# Antibody variants against a DUF6894 domain-containing protein

The target is a DUF6894 domain-containing protein from Hyphomicrobiales: MARYFFDLTNGDGPVRDDQGQEVSTREGISREVSRILADIAREELPDRGNGAISIEVRDERGQPVLTGCLSFQTRWHDEPEH

The starting antibody Fv, numbered sequentially along its heavy (H:) and light (L:) chains, is: VH: QVQLVQSGAEVKKPGASVKVSCKASGYTLTIDILHWVRQAPGQGLEWMGYIYPPTNYIKYAQNFQDRVTMTRDTSISTAYMELSRLRSDDTAVYYCARLHWDDDDRLSVYWGQGTTVTVSS VL: DIVMSQSPSSLSASVGDRVTITCKSSQSLFDLLFLEYLLAWYQQKPGKSPKLLIYWASNRASGVPDRFSGSGSGTDFTLTISSLQPEDFATYYCQQSYSGRTFGQGTKLEIK

Modelled complex:
């Protein structure tokens, strides 16, 4: 068991997780990232299809351990790109 | 059995702050989004924002953004909503609500019992 | 903000009646990621916390009797109670979750 911190980023810069969670396995870290991304996506990714959420997992020393990202984008082909 | 137990009723003067607690039992605050919703006497429901306790990710409703603070302490399974610079029209019942999506994408919503806050001079 | 308009504001009906309540949103509630309409219905009895009945426009929440059903698409949604029971006396709210959260003003259902 070690403590990991799940920092969320949604376009306004990271929201730091200052409490962290105890997790025992690499798979446990990955499952938590997947759960957080899914939970937030239901609240933050409206039907415009231009949302992205990322999580940077840090250990107790602040070292990055894992990055997860969920993004969804749509574009009508008759619209100019920017 | 999942329960959200909120702190007791409060009477406040204009200009004060109130902090309402929401204690979870039957689950931990580390797995689901928690919303705060209020209801003025004889009125409908008004969303104030949510907190995602696992990461402390917070989204405030725009009309509360400069007066509301949502926090949590996962070690005691408790979330908090603090509303500052109270006005008489902040008199309402304040609810916490847990949204839980299961593995089959079925939604359950568990509500606290409500906390009555009365703001009067 | 997405405005939610409910109709009617109140109604009276008898046990056994079929009751419909409508809800209109100021914009489409269709989510392209989940392919669902982000609209819920809540029941609230006097002095009690709200109870989820329907989510994603048509999905019945666990433990909700099958006489409750939701329908609709785009901006127009309906809650139907197929055979009204005495315990259905309550106020009903629709709620969008497409952008923030907005509740309708409520529909008070009175049993004759």

Every structure and every effect on binding described here comes from computation, not from experiment.

## The heavy chain at the target's helix

When H:Ile31Arg is modeled, the complex is about as stable as before. In CDR-H1, the isoleucine only grazes the target's Arg35 and Asp39 (target residues carry no prefix). Arginine rests against Arg35, but the nearness of like charges may cancel that gain, and framework H:Arg72 loses its salt bridge to Asp17. The starting design remains the reference, the design from which each mutant is made and against which it is judged.

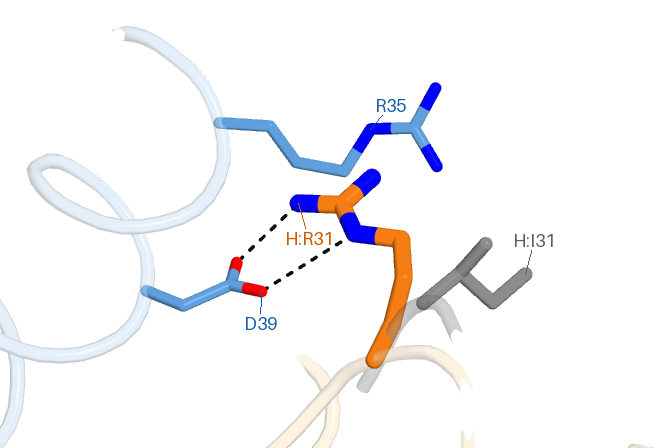
H:Ile31Arg is shown with the old side chain in gray, the new one in orange, and the target's Arg35 and Asp39 in blue. Here and below, any dashes link polar atoms that lie close in one sampled model; only those that persist from model to model count as bonds in the text.

Relative to the reference, H:Tyr52Ser is predicted to bind worse. This CDR-H2 tyrosine lies against Ile36, Asp39 and Ile40 and hydrogen-bonds to Asp39. Serine keeps a hydroxyl but probably cannot reach as far or cover the isoleucines. The mutant has no reliable pose to confirm this.

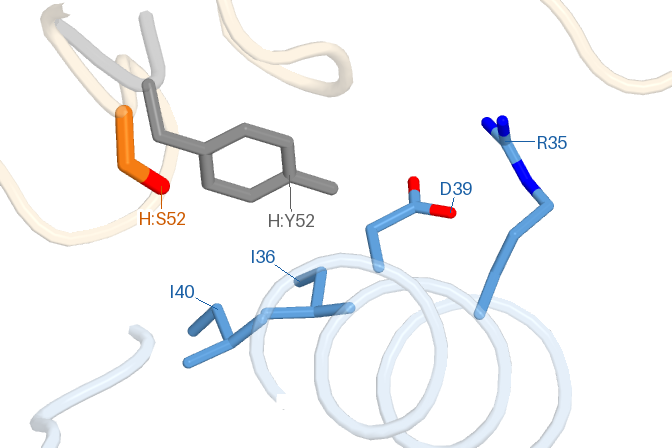
H:Tyr52Ser is shown with the target's Arg35, Ile36, Asp39 and Ile40.

## CDR-L1 near Arg48

Under L:Leu38Phe, predicted affinity moves upward. Leucine makes no consistent contact, whereas the larger ring reaches Arg48, plausibly because a flat aromatic face suits arginine. Elsewhere, H:Ile31 settles against Arg35 and H:Arg72 loses a hydrogen bond to Gln19. This mutant becomes the reference.

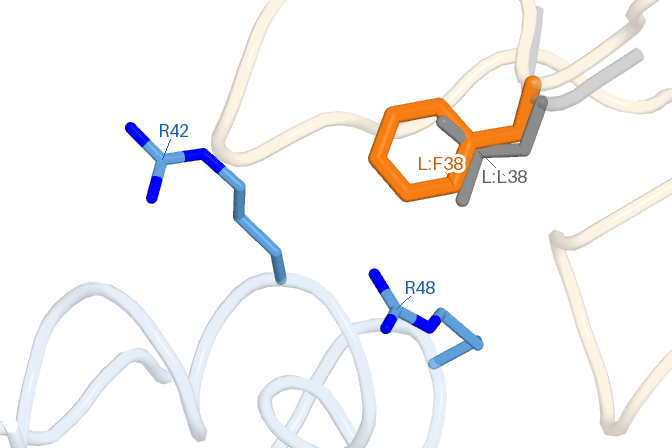
L:Leu38Phe is shown with the target's Arg42 and Arg48.

## CDR-H2 and CDR-H3 along the helix

Introduced into CDR-H2, H:Lys59His is a setback for predicted binding. Lysine forms a salt bridge with Glu44. The mutant adopts a different pose, with histidine touching Arg16 and hydrogen-bonding to Asp18. Shorter and mostly uncharged, histidine seems a poor replacement partner for the glutamate.

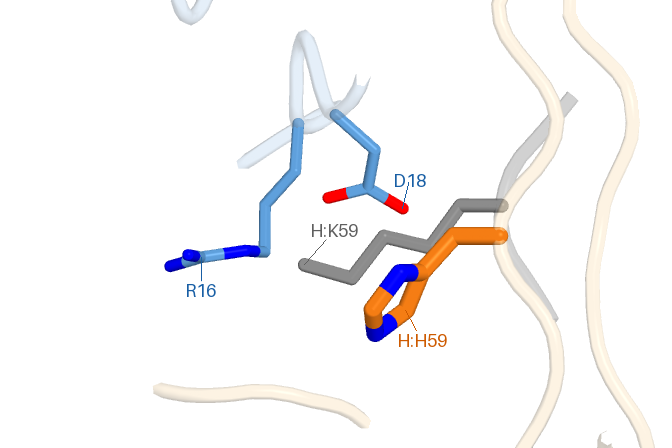
H:Lys59His is shown with the target's Arg16 and Asp18, the old binder laid onto the new pose.

If H:Asp105Leu is introduced, binding is expected to weaken greatly. This CDR-H3 aspartate forms a salt bridge with Arg42, and leucine offers similar size without the charge. The mutant cannot be placed with confidence, so lost electrostatic attraction is only the likely cause.

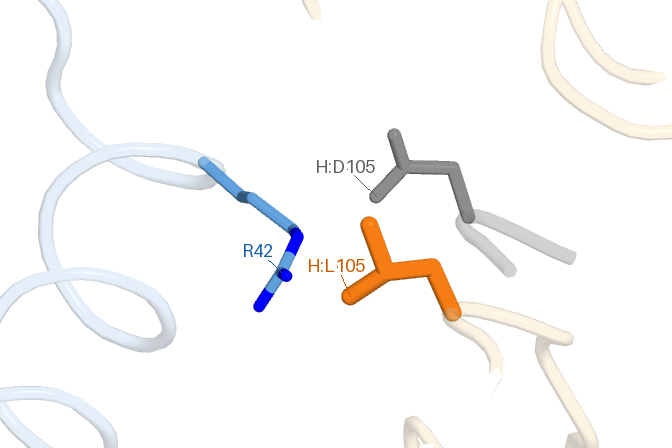
H:Asp105Leu is shown with the target's Arg42.

When H:Tyr52Leu is modeled, the complex is strongly destabilized. Leucine could in principle suit Ile36 and Ile40, but it lacks tyrosine's flat ring and cannot hydrogen-bond to Asp39. No dependable pose emerges, and hydrophobicity alone appears insufficient here.

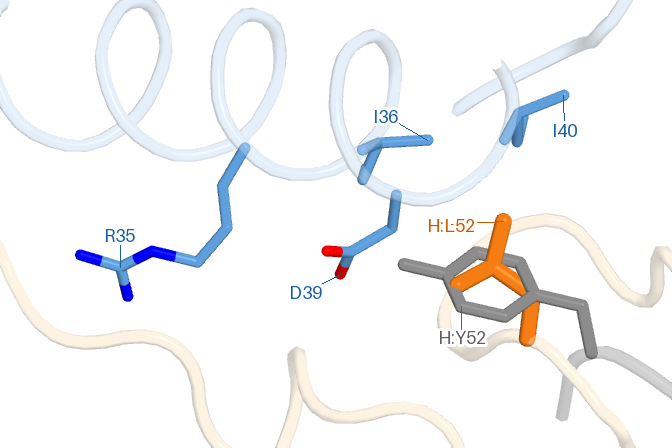
H:Tyr52Leu is shown with the target's Arg35, Ile36, Asp39 and Ile40.

Relative to the reference, H:Tyr50His is predicted to bind far worse. This CDR-H2 tyrosine leans on Glu43 and Glu44 and hydrogen-bonds to the latter. Histidine is also aromatic and can donate a hydrogen bond, so its shorter reach may be the problem, though the mutant's placement is uncertain.

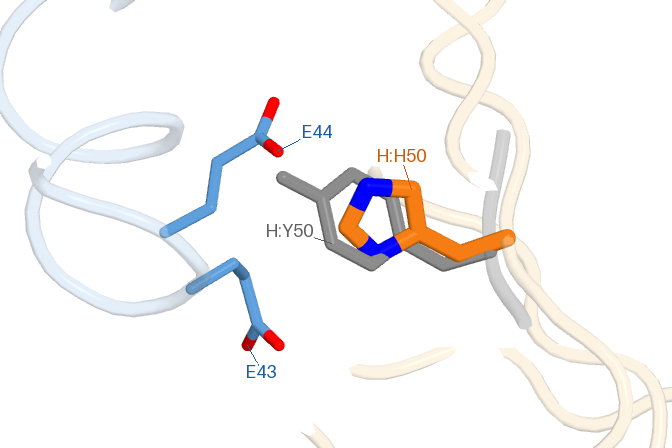
H:Tyr50His is shown with the target's Glu43 and Glu44.

Under H:Tyr50Asn, computed affinity falls sharply. Again there is no trustworthy pose. Asparagine is another short hydrogen-bond donor, supporting the inference that tyrosine's length and broad ring matter beside Glu43 and Glu44.

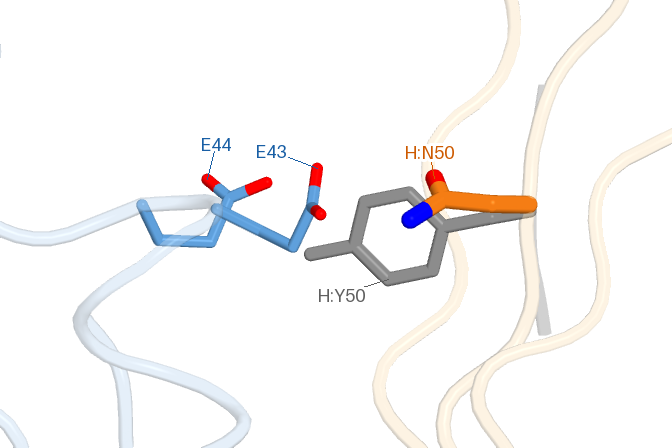
H:Tyr50Asn is laid onto the reference pose, with the target's Glu43 and Glu44.

## Contacts with the target's loops

Introduced into CDR-H2, H:Asn56Phe is a setback for modeled binding. Asparagine only brushes Val15, while phenylalanine lies against Asp17 and Gln19. Neighboring H:Tyr57 gains packing and a hydrogen bond with Asp12, but H:Tyr50 loses its packing against Glu44. Covering polar groups with a nonpolar ring may cost more than the added contact returns.

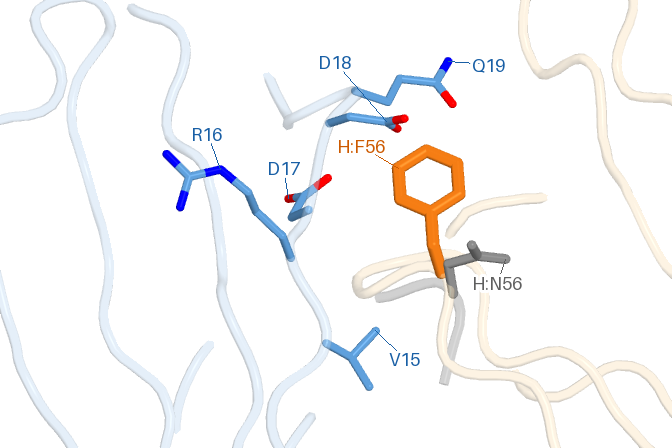
H:Asn56Phe is shown with the target's Val15, Arg16, Asp17, Asp18 and Gln19.

If L:Asp31Ser is introduced, binding is expected to improve greatly. This CDR-L1 position trades a salt bridge with Arg48 for close contact with Pro46 and a hydrogen bond to its backbone. Serine's hydroxyl can donate to a backbone carbonyl, which a charged aspartate cannot do, and this may let the partners fit more closely.

The effects spread. H:Ile33 gains contact with Asp39, and H:Tyr57 meets Ile40 and hydrogen-bonds to Asp12. Packing is lost between H:Tyr50 and Glu44, L:Leu32 and Phe72, and L:Phe38 and Arg48, so the benefit may reflect a wider adjustment. This mutant, which also carries L:Leu38Phe, becomes the reference.

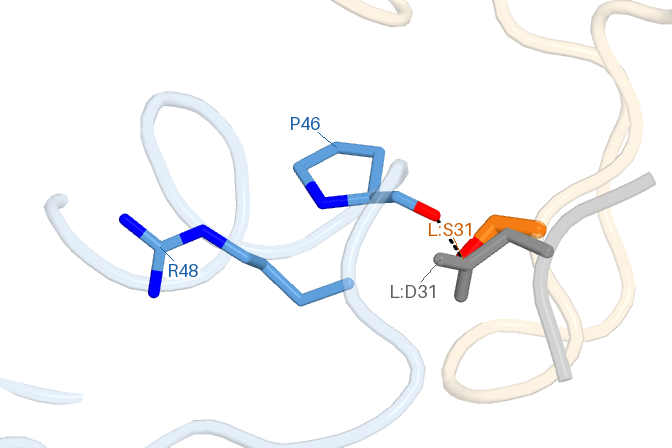
L:Asp31Ser is shown with the target's Pro46 and Arg48.

## Around Arg35 and Ile36

When H:Pro54Ala is modeled, the complex is stabilized. Both residues sit against Ile36, so the contacts do not explain the gain. Removing proline's backbone constraint may let CDR-H2 settle more comfortably. The mutation is carried forward into the reference.

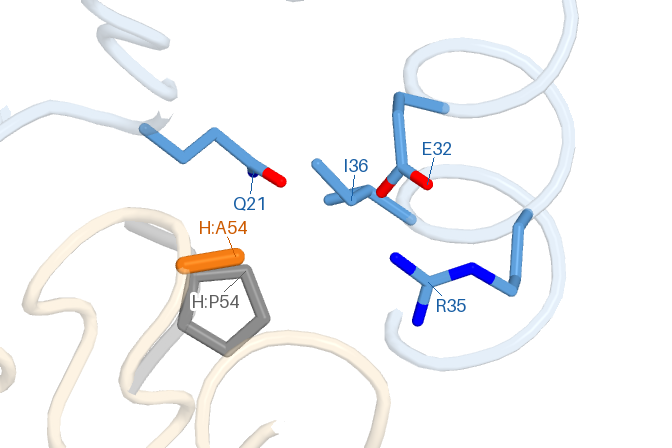
H:Pro54Ala is shown with the target's Gln21, Glu32, Arg35 and Ile36.

Relative to the reference, H:Ile31Trp is predicted to bind about the same. The position keeps its backbone hydrogen bond to Arg35 while exchanging packing against that residue for packing against Gln21. Together with the arginine mutant, this suggests a position tolerant of quite different side chains. Isoleucine stays.

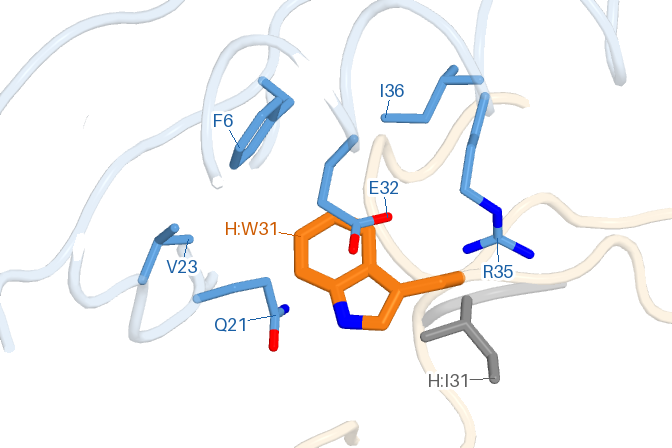
H:Ile31Trp is shown with the target's Phe6, Gln21, Val23, Glu32, Arg35 and Ile36.

## The helix from Asp39 to Glu43

Under L:Phe34Leu, predicted affinity moves downward. The CDR-L1 phenylalanine spans Ala41, Arg42 and Pro46, whereas leucine hardly reaches Arg42. The hydrogen bonds from H:His35 to Glu43 and from L:Ser31 to the Pro46 backbone also disappear, suggesting that the ring helps hold other contacts in place.

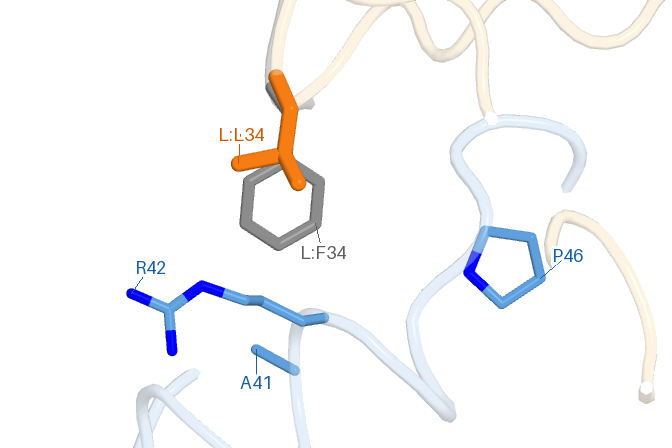
L:Phe34Leu is shown with the target's Ala41, Arg42 and Pro46.

Introduced into CDR-H1, H:Ile33Glu is a major setback for predicted binding. Isoleucine rests against Asp39 and Glu43, while glutamate brings its own negative charge close to Asp39. Repulsion probably drives the accompanying shift in pose. H:Ile31 moves from Arg35 to Glu32, H:Asp32 exchanges its acidic neighbor Asp39 for Glu32, H:Ala54 meets Phe6, and H:His35 loses its hydrogen bond to Glu43.

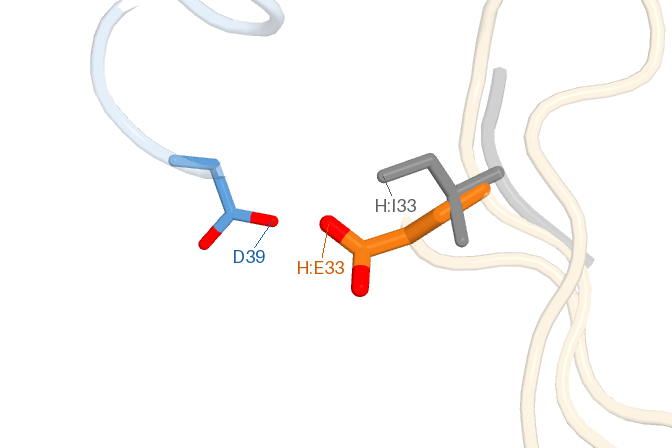
H:Ile33Glu is shown with the target's Asp39, the old binder laid onto the new pose.

If H:Asp105Glu is introduced, binding is expected to stay about the same. Aspartate's salt bridge with Arg42 gives way to a glancing contact. Set beside the leucine mutant, this suggests that a nearby negative charge, or simply a polar side chain, matters more than the exact bridge. Aspartate is retained.

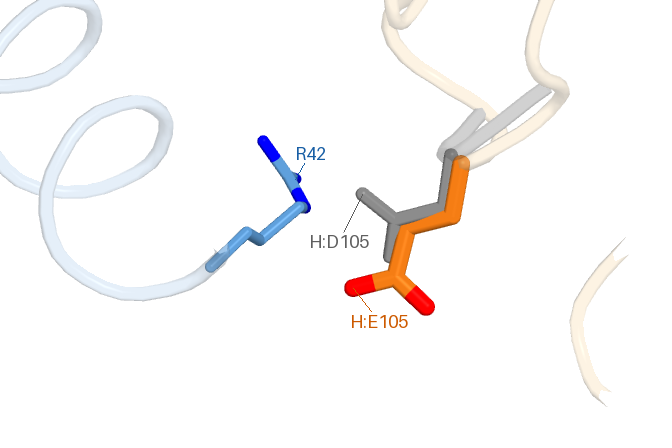
H:Asp105Glu is shown with the target's Arg42.

## CDR-H2 against Ile36

When H:Ala54Leu is modeled, the complex is destabilized. Leucine keeps alanine's contact with Ile36 and also reaches Phe6 and Gln21, so lost contact is not the explanation. Since alanine ranks above both proline and leucine, the site may best accommodate a small residue.

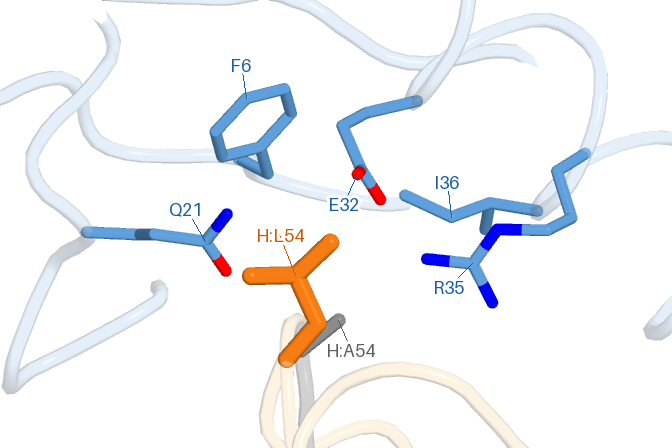
H:Ala54Leu is shown with the target's Phe6, Gln21, Glu32, Arg35 and Ile36.

Relative to the reference, H:Tyr52Asp is predicted to bind far worse. Here the tyrosine hydrogen-bonds to Arg35 and Asp39 while covering Ile36, Asp39 and Ile40. The mutant's pose is unresolved, but aspartate removes the ring and could repel Asp39. Like serine and leucine, it cannot supply both broad packing and a far-reaching hydroxyl.

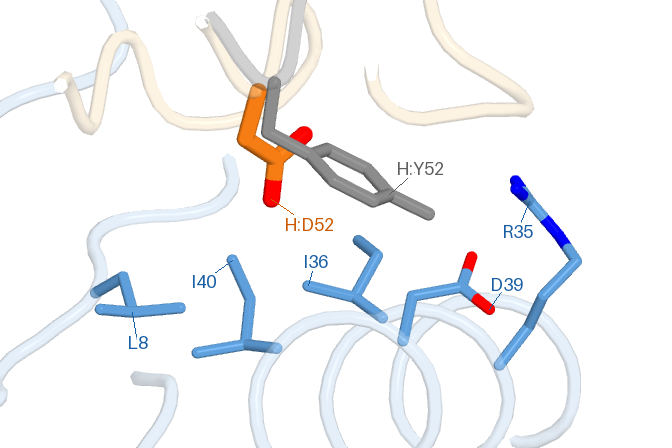
H:Tyr52Asp is laid onto the reference pose, with the target's Leu8, Arg35, Ile36, Asp39 and Ile40.

## The whole interface

The best design of the series combines L:Leu38Phe, L:Asp31Ser and H:Pro54Ala. Its interface is modeled with confidence, and it is predicted to bind far better than the starting design.

Its sequence is: VH: QVQLVQSGAEVKKPGASVKVSCKASGYTLTIDILHWVRQAPGQGLEWMGYIYPATNYIKYAQNFQDRVTMTRDTSISTAYMELSRLRSDDTAVYYCARLHWDDDDRLSVYWGQGTTVTVSS VL: DIVMSQSPSSLSASVGDRVTITCKSSQSLFSLLFLEYFLAWYQQKPGKSPKLLIYWASNRASGVPDRFSGSGSGTDFTLTISSLQPEDFATYYCQQSYSGRTFGQGTKLEIK

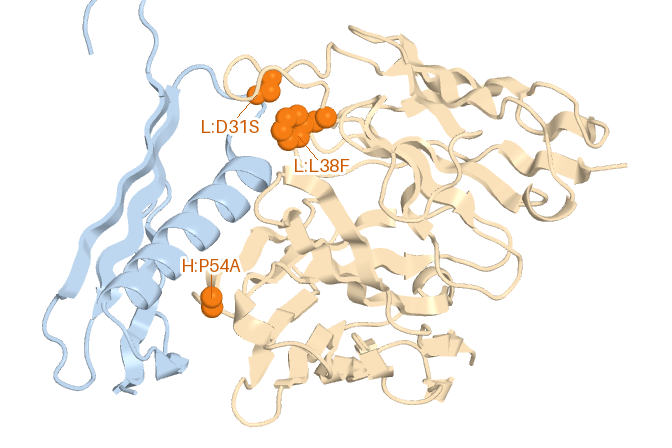
The final complex is shown with the target in pale blue, the binder in pale orange, and side chains that differ from the start as orange spheres.

The predictions favor a binder that covers the target from Arg35 to Pro46 with aromatic rings and complementary charges. On the heavy chain, that means tyrosine at H:50 against Glu43 and Glu44, tyrosine at H:52 across Ile36, Asp39 and Ile40, lysine at H:59 for Glu44, and an acidic residue at H:105 near Arg42. Uncharged isoleucine suits H:33 and small alanine suits H:54, while H:31 is permissive.

On the light chain, they favor a small hydrogen-bond donor, serine, at L:31 for the Pro46 backbone, with phenylalanines at L:34 and L:38, both of which lie against Arg42 and Pro46 in the final model. H:Tyr57, H:Trp101, L:Arg101 and framework H:Arg72 also make contacts, but their preferences are untested.

The predictions disfavor replacing the tyrosines at H:50 and H:52, shrinking L:34, removing the charges that face Arg42 and Glu44, and adding an acid beside Asp39. They also disfavor bulky hydrophobic residues at H:54 and H:56, where touching more of the target comes with weaker predicted binding.